# Pairing with a strand and covering helices on a BD-FAE-like protein

An exposed β-strand needs backbone hydrogen-bond partners, while hydrophobic helix faces need side chains of the right shape to shield them from water. This site on a BD-FAE-like domain-containing protein from Mycobacteriaceae posed both problems to a 64-residue minibinder, with charged residues around the rim. Every structure and every binding outcome described here was computationally predicted, not measured.

Target sequence: MGARANIGDYGGDPGFVAVAGCSAGGHLASLAGLTPGDPDFRGELDDDADTSVDAVVSIYGRYDWEDTSTATRRNFQSFLERVVVRRSQSRHPEVFAAASPLARIHEDAPPFFLIHGELDTIIPVGEARHFRDALDATSRNPVVYSEIPRAGHAFDLVDTSHARRCAVEVGRFLDDVRASRVENRPAAAV

Starting binder: SWTFIVISLFREGDRFVVVVVVVVYDDDDLTTTVHVFDFRSGSSDLFGDLDSFDFLRVIEELRQ

Backbone model:
Amino acid sequence: MGARANIGDYGGDPGFVAVAGCSAGGHLASLAGLTPGDPDFRGELDDDADTSVDAVVSIYGRYDWEDTSTATRRNFQSFLERVVVRRSQSRHPEVFAAASPLARIHEDAPPFFLIHGELDTIIPVGEARHFRDALDATSRNPVVYSEIPRAGHAFDLVDTSHARRCAVEVGRFLDDVRASRVENRPAAAV
Amino acid sequence: SWTFIVISLFREGDRFVVVVVVVVYDDDDLTTTVHVFDFRSGSSDLFGDLDSFDFLRVIEELRQ
């Protein structure tokens, strides 16, 4: 009884929460960060459930589940239709838009750190560059982007030095975001 | 305290497995928990109907 009331009375610092993922996990982490409280993903959670995160790290992720303007893009969308969603995009465009981080960007997006290999043949680097640009155009929060020269998909699994450098950069990013959150806390008066 | 959540997705046939690793650092304590979500492609639990991301419950529990 009393412990629950004390938890509800914490108006200060509830902790720092960051979410990260690689490849398809980067897609999921990005969606989670962009859609706190969104009815599309709330399921059985209460209407006032807090699913917000303070930072997102996406490593060689996928961000566009809509674009069909090129043969390569149509091939990926077809894979989503046949294997993942099992619905046609033409009949259910809203499903593909709702699950597209690119379509969910808003000015209150949390800080993002995007990492991608220049020569990624699974998820072309242009898709990461596009998402970085779209985030930067809309979000009022930082967008950090690191492109690894000559690296492919899953570069952290095949090259230990890239993995270590990425870990250091992620740690620094998270430290910077956390420090900025403390400095910008408006309720510290009195 | 701070919390670091890592999301990984694996595919095996028509099944998807989402692994959510939660690391909590609190007063020199490090606690790691692992949540596993297993579903079929096209199910309502992952992009089938887009009305549920059961792994978001993990984030909600952290915020409470």
């Amino acid at each position: 009884m009393g412990a629950r009331a004390n938890i509800g009375d914490y108006g200060g610092d509830p902790g720092f929460v960051a979410v990260a993922g690689c490849s398809a996990g980067g897609h999921l982490a990005s969606l989670a960060g962009l859609t706190p409280g969104d009815p599309d993903f709330r399921g059985e959670l209460d209407d006032d459930a807090d699913t917000s995160v303070d930072a997102v790290v996406s490593i060689y992720g996928r961000y566009d589940w809509e674009d069909t303007s090129t043969a390569t893009r149509r091939n990926f969308q077809s894979f989503l239709e046949r294997v993942v969603v099992r619905r046609s995009q033409s009949r259910h465009p809203e499903v593909f838009a709702a699950a597209s981080p690119l379509a969910r960007i808003h000015e209150d997006a949390p800080p993002f750190f995007l990492i991608h290999g220049e020569l990624d043949t699974i998820i072309p680097v242009g898709e990461a560059r596009h998402f970085r640009d779209a985030l930067d155009a809309t979000s009022r929060n930082p967008v950090v982007y690191s492109e690894i020269p000559r690296a492919g998909h899953a570069f952290d699994l095949v090259d230990t030095s890239h993995a270590r450098r990425c870990a250091v950069e992620v740690g620094r990013f998270l430290d910077d975001v956390r420090a900025s959150r403390v400095e910008n806390r408006p309720a510290a008066a009195v | 305290s701070w919390t670091f959540i890592v999301i990984s997705l694996f595919r095996e046939g028509d099944r998807f497995v989402v692994v959510v690793v939660v690391v909590v650092y609190d007063d020199d304590d490090l606690t790691t928990t692992v949540h596993v979500f297993d579903f079929r492609s096209g199910s309502s639990d992952l992009f089938g109907d887009l009305d549920s991301f059961d792994f978001l419950r993990v984030i909600e529990e952290l915020r409470q």

In the starting model, the binder's first strand paired with the target's backbone at Phe16, Ala18 and Ala20. A long binder loop laid Phe47 and Phe53 against target Leu28 and Leu31, and the helix that followed reached target Ala32, Leu45 and Asp54. Each mutant was compared with the baseline, the best design up to that point.

## The paired strand and the hydrophobic patch

The first mutant carried methionine in place of Ile5, lysine in place of Phe53 and aspartate in place of Glu60, and it ranked far worse. Ile5 had paired with the target strand and touched its Val19, Phe53 had covered target Leu28, Leu31 and Phe41, and Glu60 had rested against target Leu45 and Ala49. The mutant could not be placed reliably. A charge on the hydrophobic patch was a plausible cause, though the three mutations were not separated.

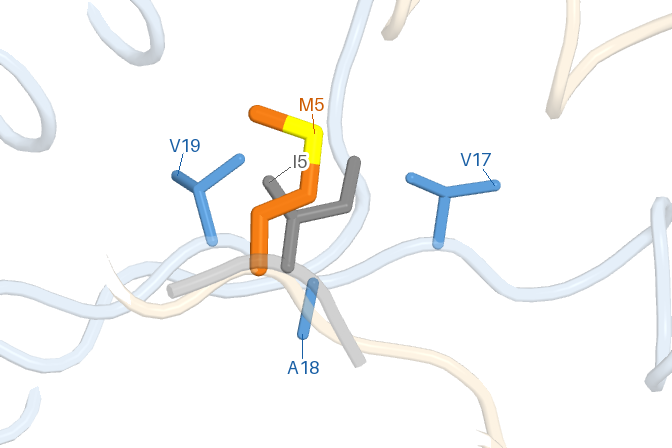
Methionine in place of binder Ile5 near target Val17, Ala18 and Val19, with the old side chain gray, the new one orange and target residues blue. Throughout, dashed lines are the polar contacts of just the one model drawn; the discussion ignores those that don't recur across predictions.

Tryptophan in place of both Ser1 and Ile5 was strongly disfavored by the calculation. Both original residues had made backbone hydrogen bonds to the target strand, and no dependable binding mode remained. Tryptophan can make the same backbone bonds, so the trouble probably lay in accommodating one or both large rings.

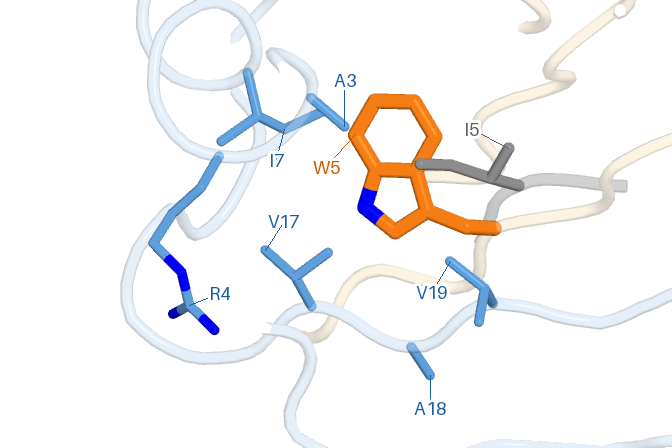
Tryptophan in place of binder Ile5, near target Arg4, Ile7, Val17 and Val19.

With isoleucine in place of Val6, the modelled interface deteriorated sharply. Valine had only grazed target Ala20, yet one extra methylene left the binder without a well-defined position. So slight a contact did not explain the loss.

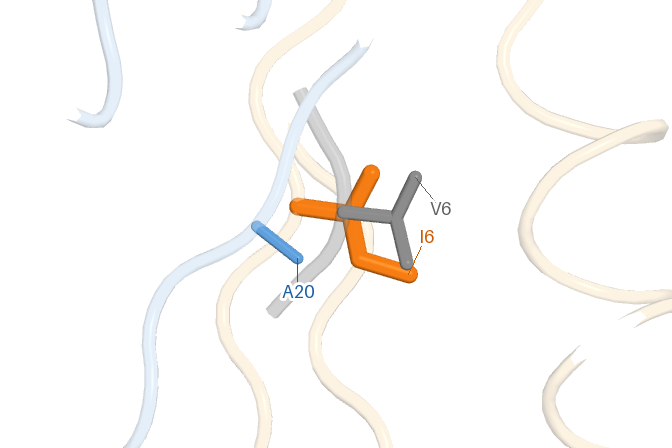
Isoleucine in place of binder Val6, beside target Ala20.

Valine in place of Ile7, phenylalanine in place of Ser52 and lysine in place of Phe53 together ranked worse. Binder Ile7 had hydrogen-bonded to target Ala20 through its backbone and fitted among Val19, Leu28 and Ala29, while Ser52 had merely brushed target Phe41 and Gly43. The new arrangement was uncertain. Losing the Phe53 ring may again have mattered, but no mutation could be singled out.

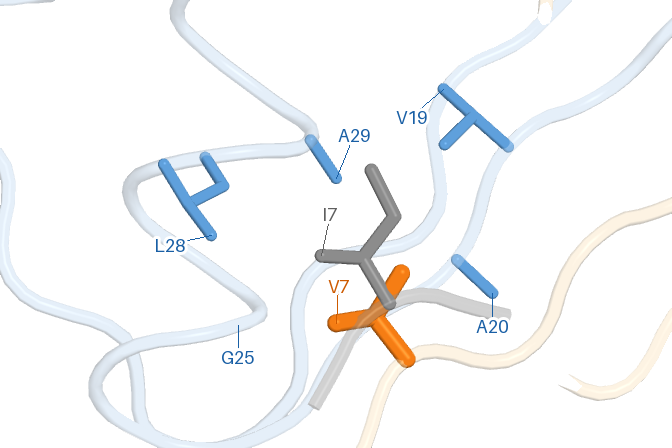
Valine in place of binder Ile7, among target Val19, Ala20, Gly25, Leu28 and Ala29.

Glutamine in place of Arg11 combined with valine in place of Phe53 was heavily disfavored by the calculation. Arg11 had leaned on target Val83, and the mutant gave no trustworthy complex. Valine kept position 53 nonpolar but was perhaps too short to span target Leu28, Leu31 and Phe41; the loss of arginine could also have contributed.

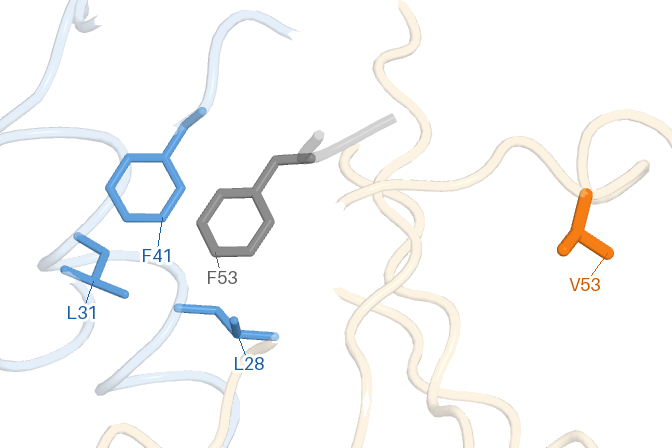
Valine in place of binder Phe53, laid onto the earlier design's pose beside target Leu28, Leu31 and Phe41.

Glutamine in place of Ser1, on its own, ranked far worse. Serine had made a backbone hydrogen bond with target Phe16, and with glutamine the binder's placement became unreliable. That bond needed no particular side chain, so the contacts left this result unexplained.

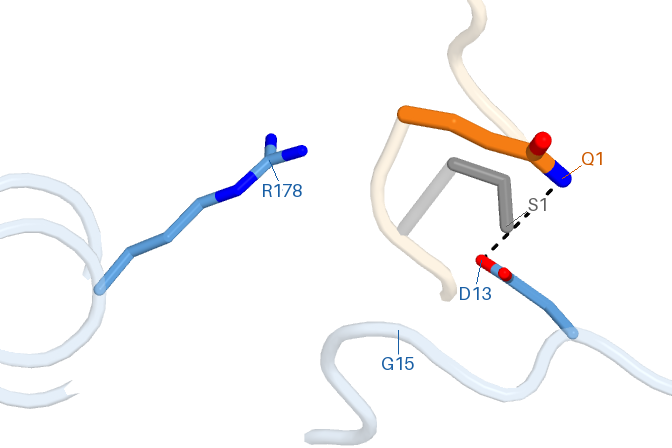
Glutamine in place of binder Ser1, near target Asp13, Gly15 and Arg178.

Methionine in place of Ile7 with asparagine in place of Phe16 made the modelled interface deteriorate greatly. Binder Ile7 had bridged the target's strand and helix, and binder Phe16, on the second strand, had covered target Val84. No convincing placement emerged. A more flexible chain at one hydrophobic contact and a small polar amide at the other could each have loosened the fit.

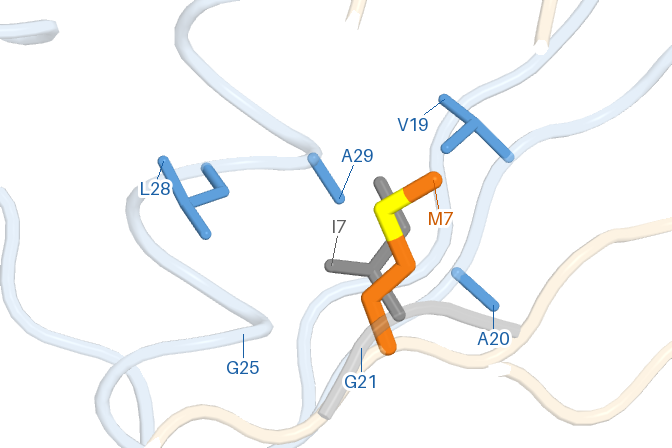
Methionine in place of binder Ile7, near target Val19, Gly25, Leu28 and Ala29.

## The binder's helix and its aromatic contacts

Threonine in place of Asp29 with alanine in place of Glu60 ranked better, and both were carried into the baseline. Loop position 29 had no persistent target contact before or after. Ala60 kept the contact with target Leu45 but gave up Ala49, and binder Phe47 gained one with target Val84. Removing two negative charges may have suited a target with several acidic residues near the binder's helix, although neither mutation was tested alone.

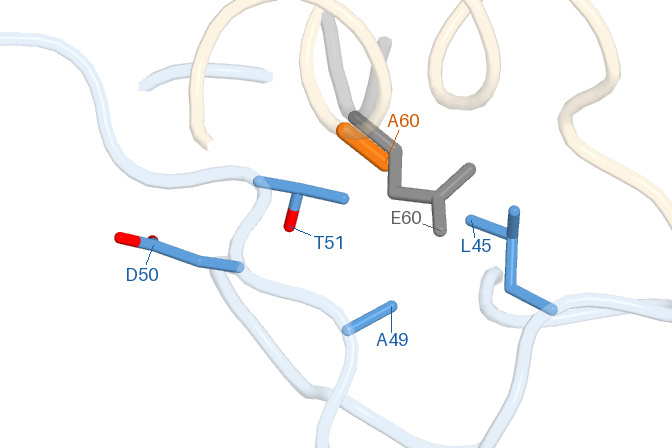
Alanine in place of binder Glu60, near target Leu45, Ala49, Asp50 and Thr51.

Tyrosine in place of binder Phe16 was disfavored by the calculation. It traded packing against target Val84 for a hydrogen bond to the backbone of Val83. Binder Leu46 picked up Val84, but Ser41 and Phe47 lost their contacts with it and Gly42 lost its backbone bond there. The new hydrogen bond apparently did not repay the disturbance to the loop.

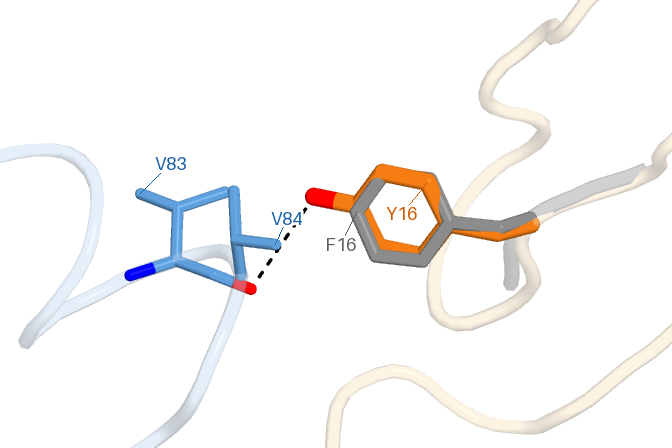
Tyrosine in place of binder Phe16, beside target Val83 and Val84.

A mutant with methionine in place of Phe55 ranked far worse. From the binder's helix, the ring had lain against target Leu28 and Ala32; with methionine, the complex could not be modelled with confidence. Hydrophobicity alone seemed insufficient, perhaps because a flexible, unbranched chain defined the packing poorly.

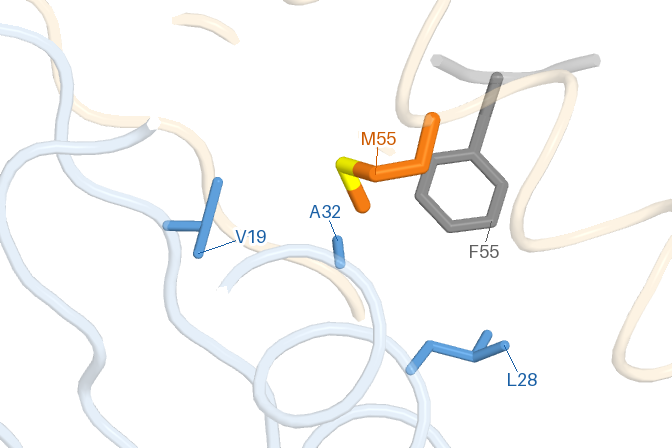
Methionine in place of binder Phe55, near target Val19, Leu28 and Ala32.

Glutamine in place of Phe53 caused a severe deterioration of the modelled interface. Without the ring over target Leu28, Leu31 and Phe41, the binder found no settled position. This mutant isolated position 53 and suggested that a polar amide was a poor cover for that patch.

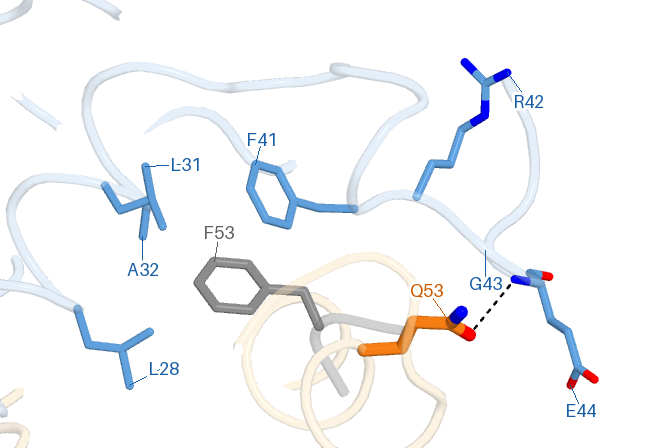
Glutamine in place of binder Phe53, near target Leu28, Leu31, Ala32 and Phe41.

## Where the target's strand meets its helix

Phenylalanine in place of Val6, valine in place of Ile7 and glutamate in place of Asp27 were together favored by the calculation, and all three entered the baseline. Phe6 lay along target Ala20, Gly21 and Cys22, where valine had hardly reached. Val7 kept the backbone bond to Ala20 and the contact with Leu28 but released Val19 and Ala29. Glu27 formed a salt bridge with target Arg178, whereas aspartate had had no regular partner.

The binder also shifted. Its His35 met target Tyr10, its Ser41 lost hold of target Val83, Val84 and Arg86, and its Arg11 bonded to the Val83 backbone while approaching the like charge of Arg86. Broader strand coverage and the salt bridge were both plausible contributors, and valine at position 7 was at least tolerated in this company.

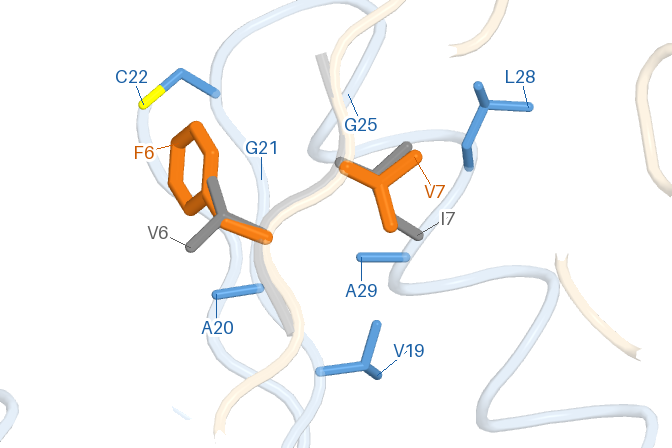
Valine in place of binder Ile7 and phenylalanine in place of Val6, near target Val19, Ala20, Gly21, Cys22 and Leu28.

With leucine in place of Phe55, the modelled interface improved, and this mutant became the baseline. Both side chains touched target Ala32, so the differences appeared elsewhere. Binder Val7 gained target Gly25 and Ala29, and Thr3 took over from Ser1 in bonding to the backbone of target Pro14. Binder Leu9 and Val58 lost target Leu28 and Ile7, respectively. Compact, branched leucine may have let the strand settle closer while holding its shape better than methionine had.

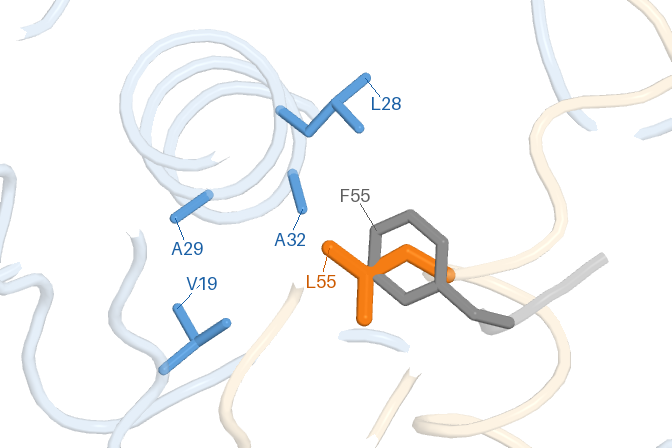
Leucine in place of binder Phe55, near target Val19, Leu28, Ala29 and Ala32.

## The loops and the rim

Proline in place of Ser44, phenylalanine in place of Ser52 and arginine in place of Phe53 ranked worse as a set. Proline lost serine's hydrogen bond and packing with target Arg86. Phe52, at a previously idle position, took over target Leu28, Leu31, Ala32 and Phe41, while Arg53 lay against target Phe41 and Gly43 and bonded to the Asp40 backbone. The patch thus kept an aromatic cover, and the cost may have come from rearranging the loop or losing the Ser44 bond.

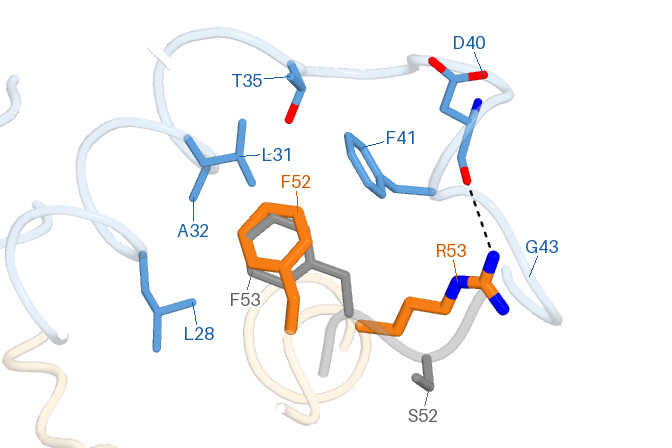
Arginine in place of binder Phe53 and phenylalanine in place of Ser52, near target Leu28, Leu31, Asp40 and Phe41.

The combination of isoleucine in place of Phe6, aspartate in place of Glu27 and aspartate in place of Ser43 was disfavored by the calculation. Ile6 only skimmed target Ala20, where the ring had packed, while Asp27 preserved the salt bridge to target Arg178. Asp43 came marginally within reach of target Arg86, but neighboring Ser44 lost its hydrogen bond there. Binder Arg11 lost its bond to target Val83 and Phe37 left target Arg4, although Leu62 gained target Pro14. The surviving salt bridge pointed toward position 6 or 43 as the likelier cause.

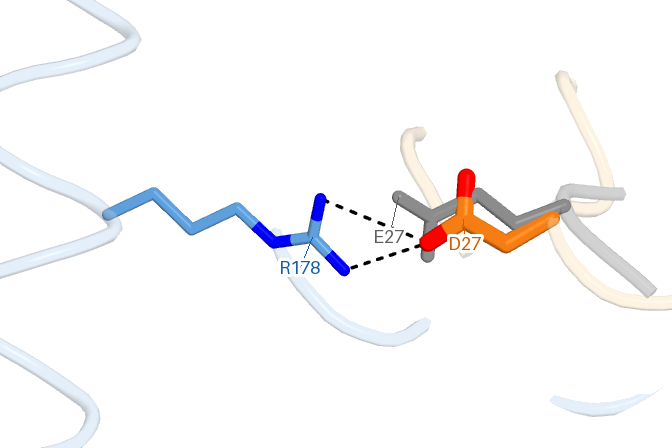
Aspartate in place of binder Glu27, beside target Arg178.

Asparagine in place of His35 ranked about the same, and the baseline kept histidine. On the binder's third strand, histidine had touched target Asn6, Ile7 and Tyr10. Asparagine only brushed target Met1 and Gly2, and binder Thr33 lost Tyr10 as well. These peripheral contacts seemed to add little to predicted binding.

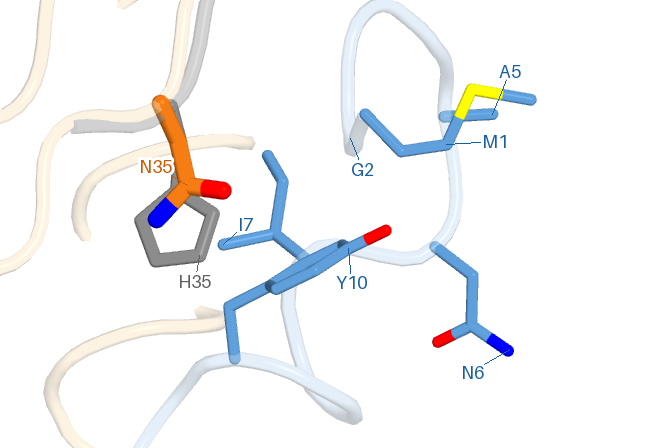
Asparagine in place of binder His35, near target Met1, Gly2, Asn6, Ile7 and Tyr10.

## The interface as a whole

The best design ranked far better than the start. It carried Phe6, Val7, Glu27, Thr29, Leu55 and Ala60.

Final binder: SWTFIFVSLFREGDRFVVVVVVVVYDEDTLTTTVHVFDFRSGSSDLFGDLDSFDLLRVIAELRQ

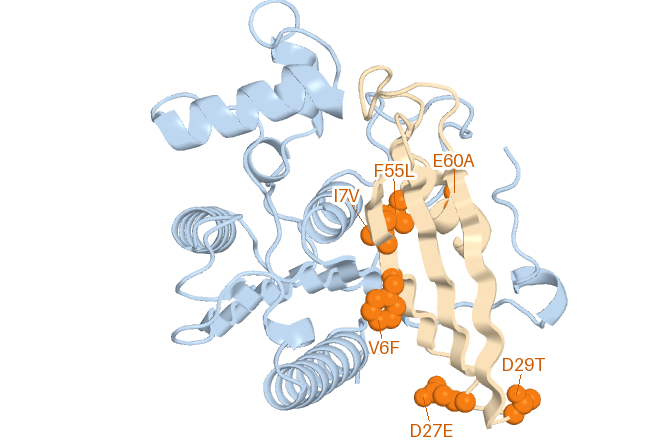
The whole final complex, with the target pale blue, the binder pale orange and side chains that differ from the start as orange spheres.

The predictions favored a binder whose first strand paired with target Phe16, Ala18 and Ala20, using Ser1 and the β-branched Thr3, Ile5 and Val7. Phenylalanine at position 6 belonged to a favored combination, though it was never tested alone. Beside the strand, the calculation preferred an aromatic ring at binder position 53 over target Leu28, Leu31, Ala32 and Phe41, and a compact leucine at position 55 against Ala32. Binder Phe47 and Leu56 completed that hydrophobic cover but were never varied.

At the rim, the preferred model kept binder Phe16 on target Val84, Ser44 bonded to target Arg86, an acid at position 27 facing target Arg178, and Arg63 paired with target Asp50 and Asp54. Neutral residues at positions 29 and 60 were favored together, while His35 appeared replaceable.

The predictions argued against polar, charged or small residues at binder position 53, methionine at 55, isoleucine at 6, tyrosine at 16 and larger residues at 1. Methionine or tryptophan at 5 and methionine at 7 were also disfavored, though only tried alongside other mutations. Shape seemed to matter as much as hydrophobicity, since side chains as similar as leucine and methionine gave opposite predicted outcomes at position 55, albeit on different baselines.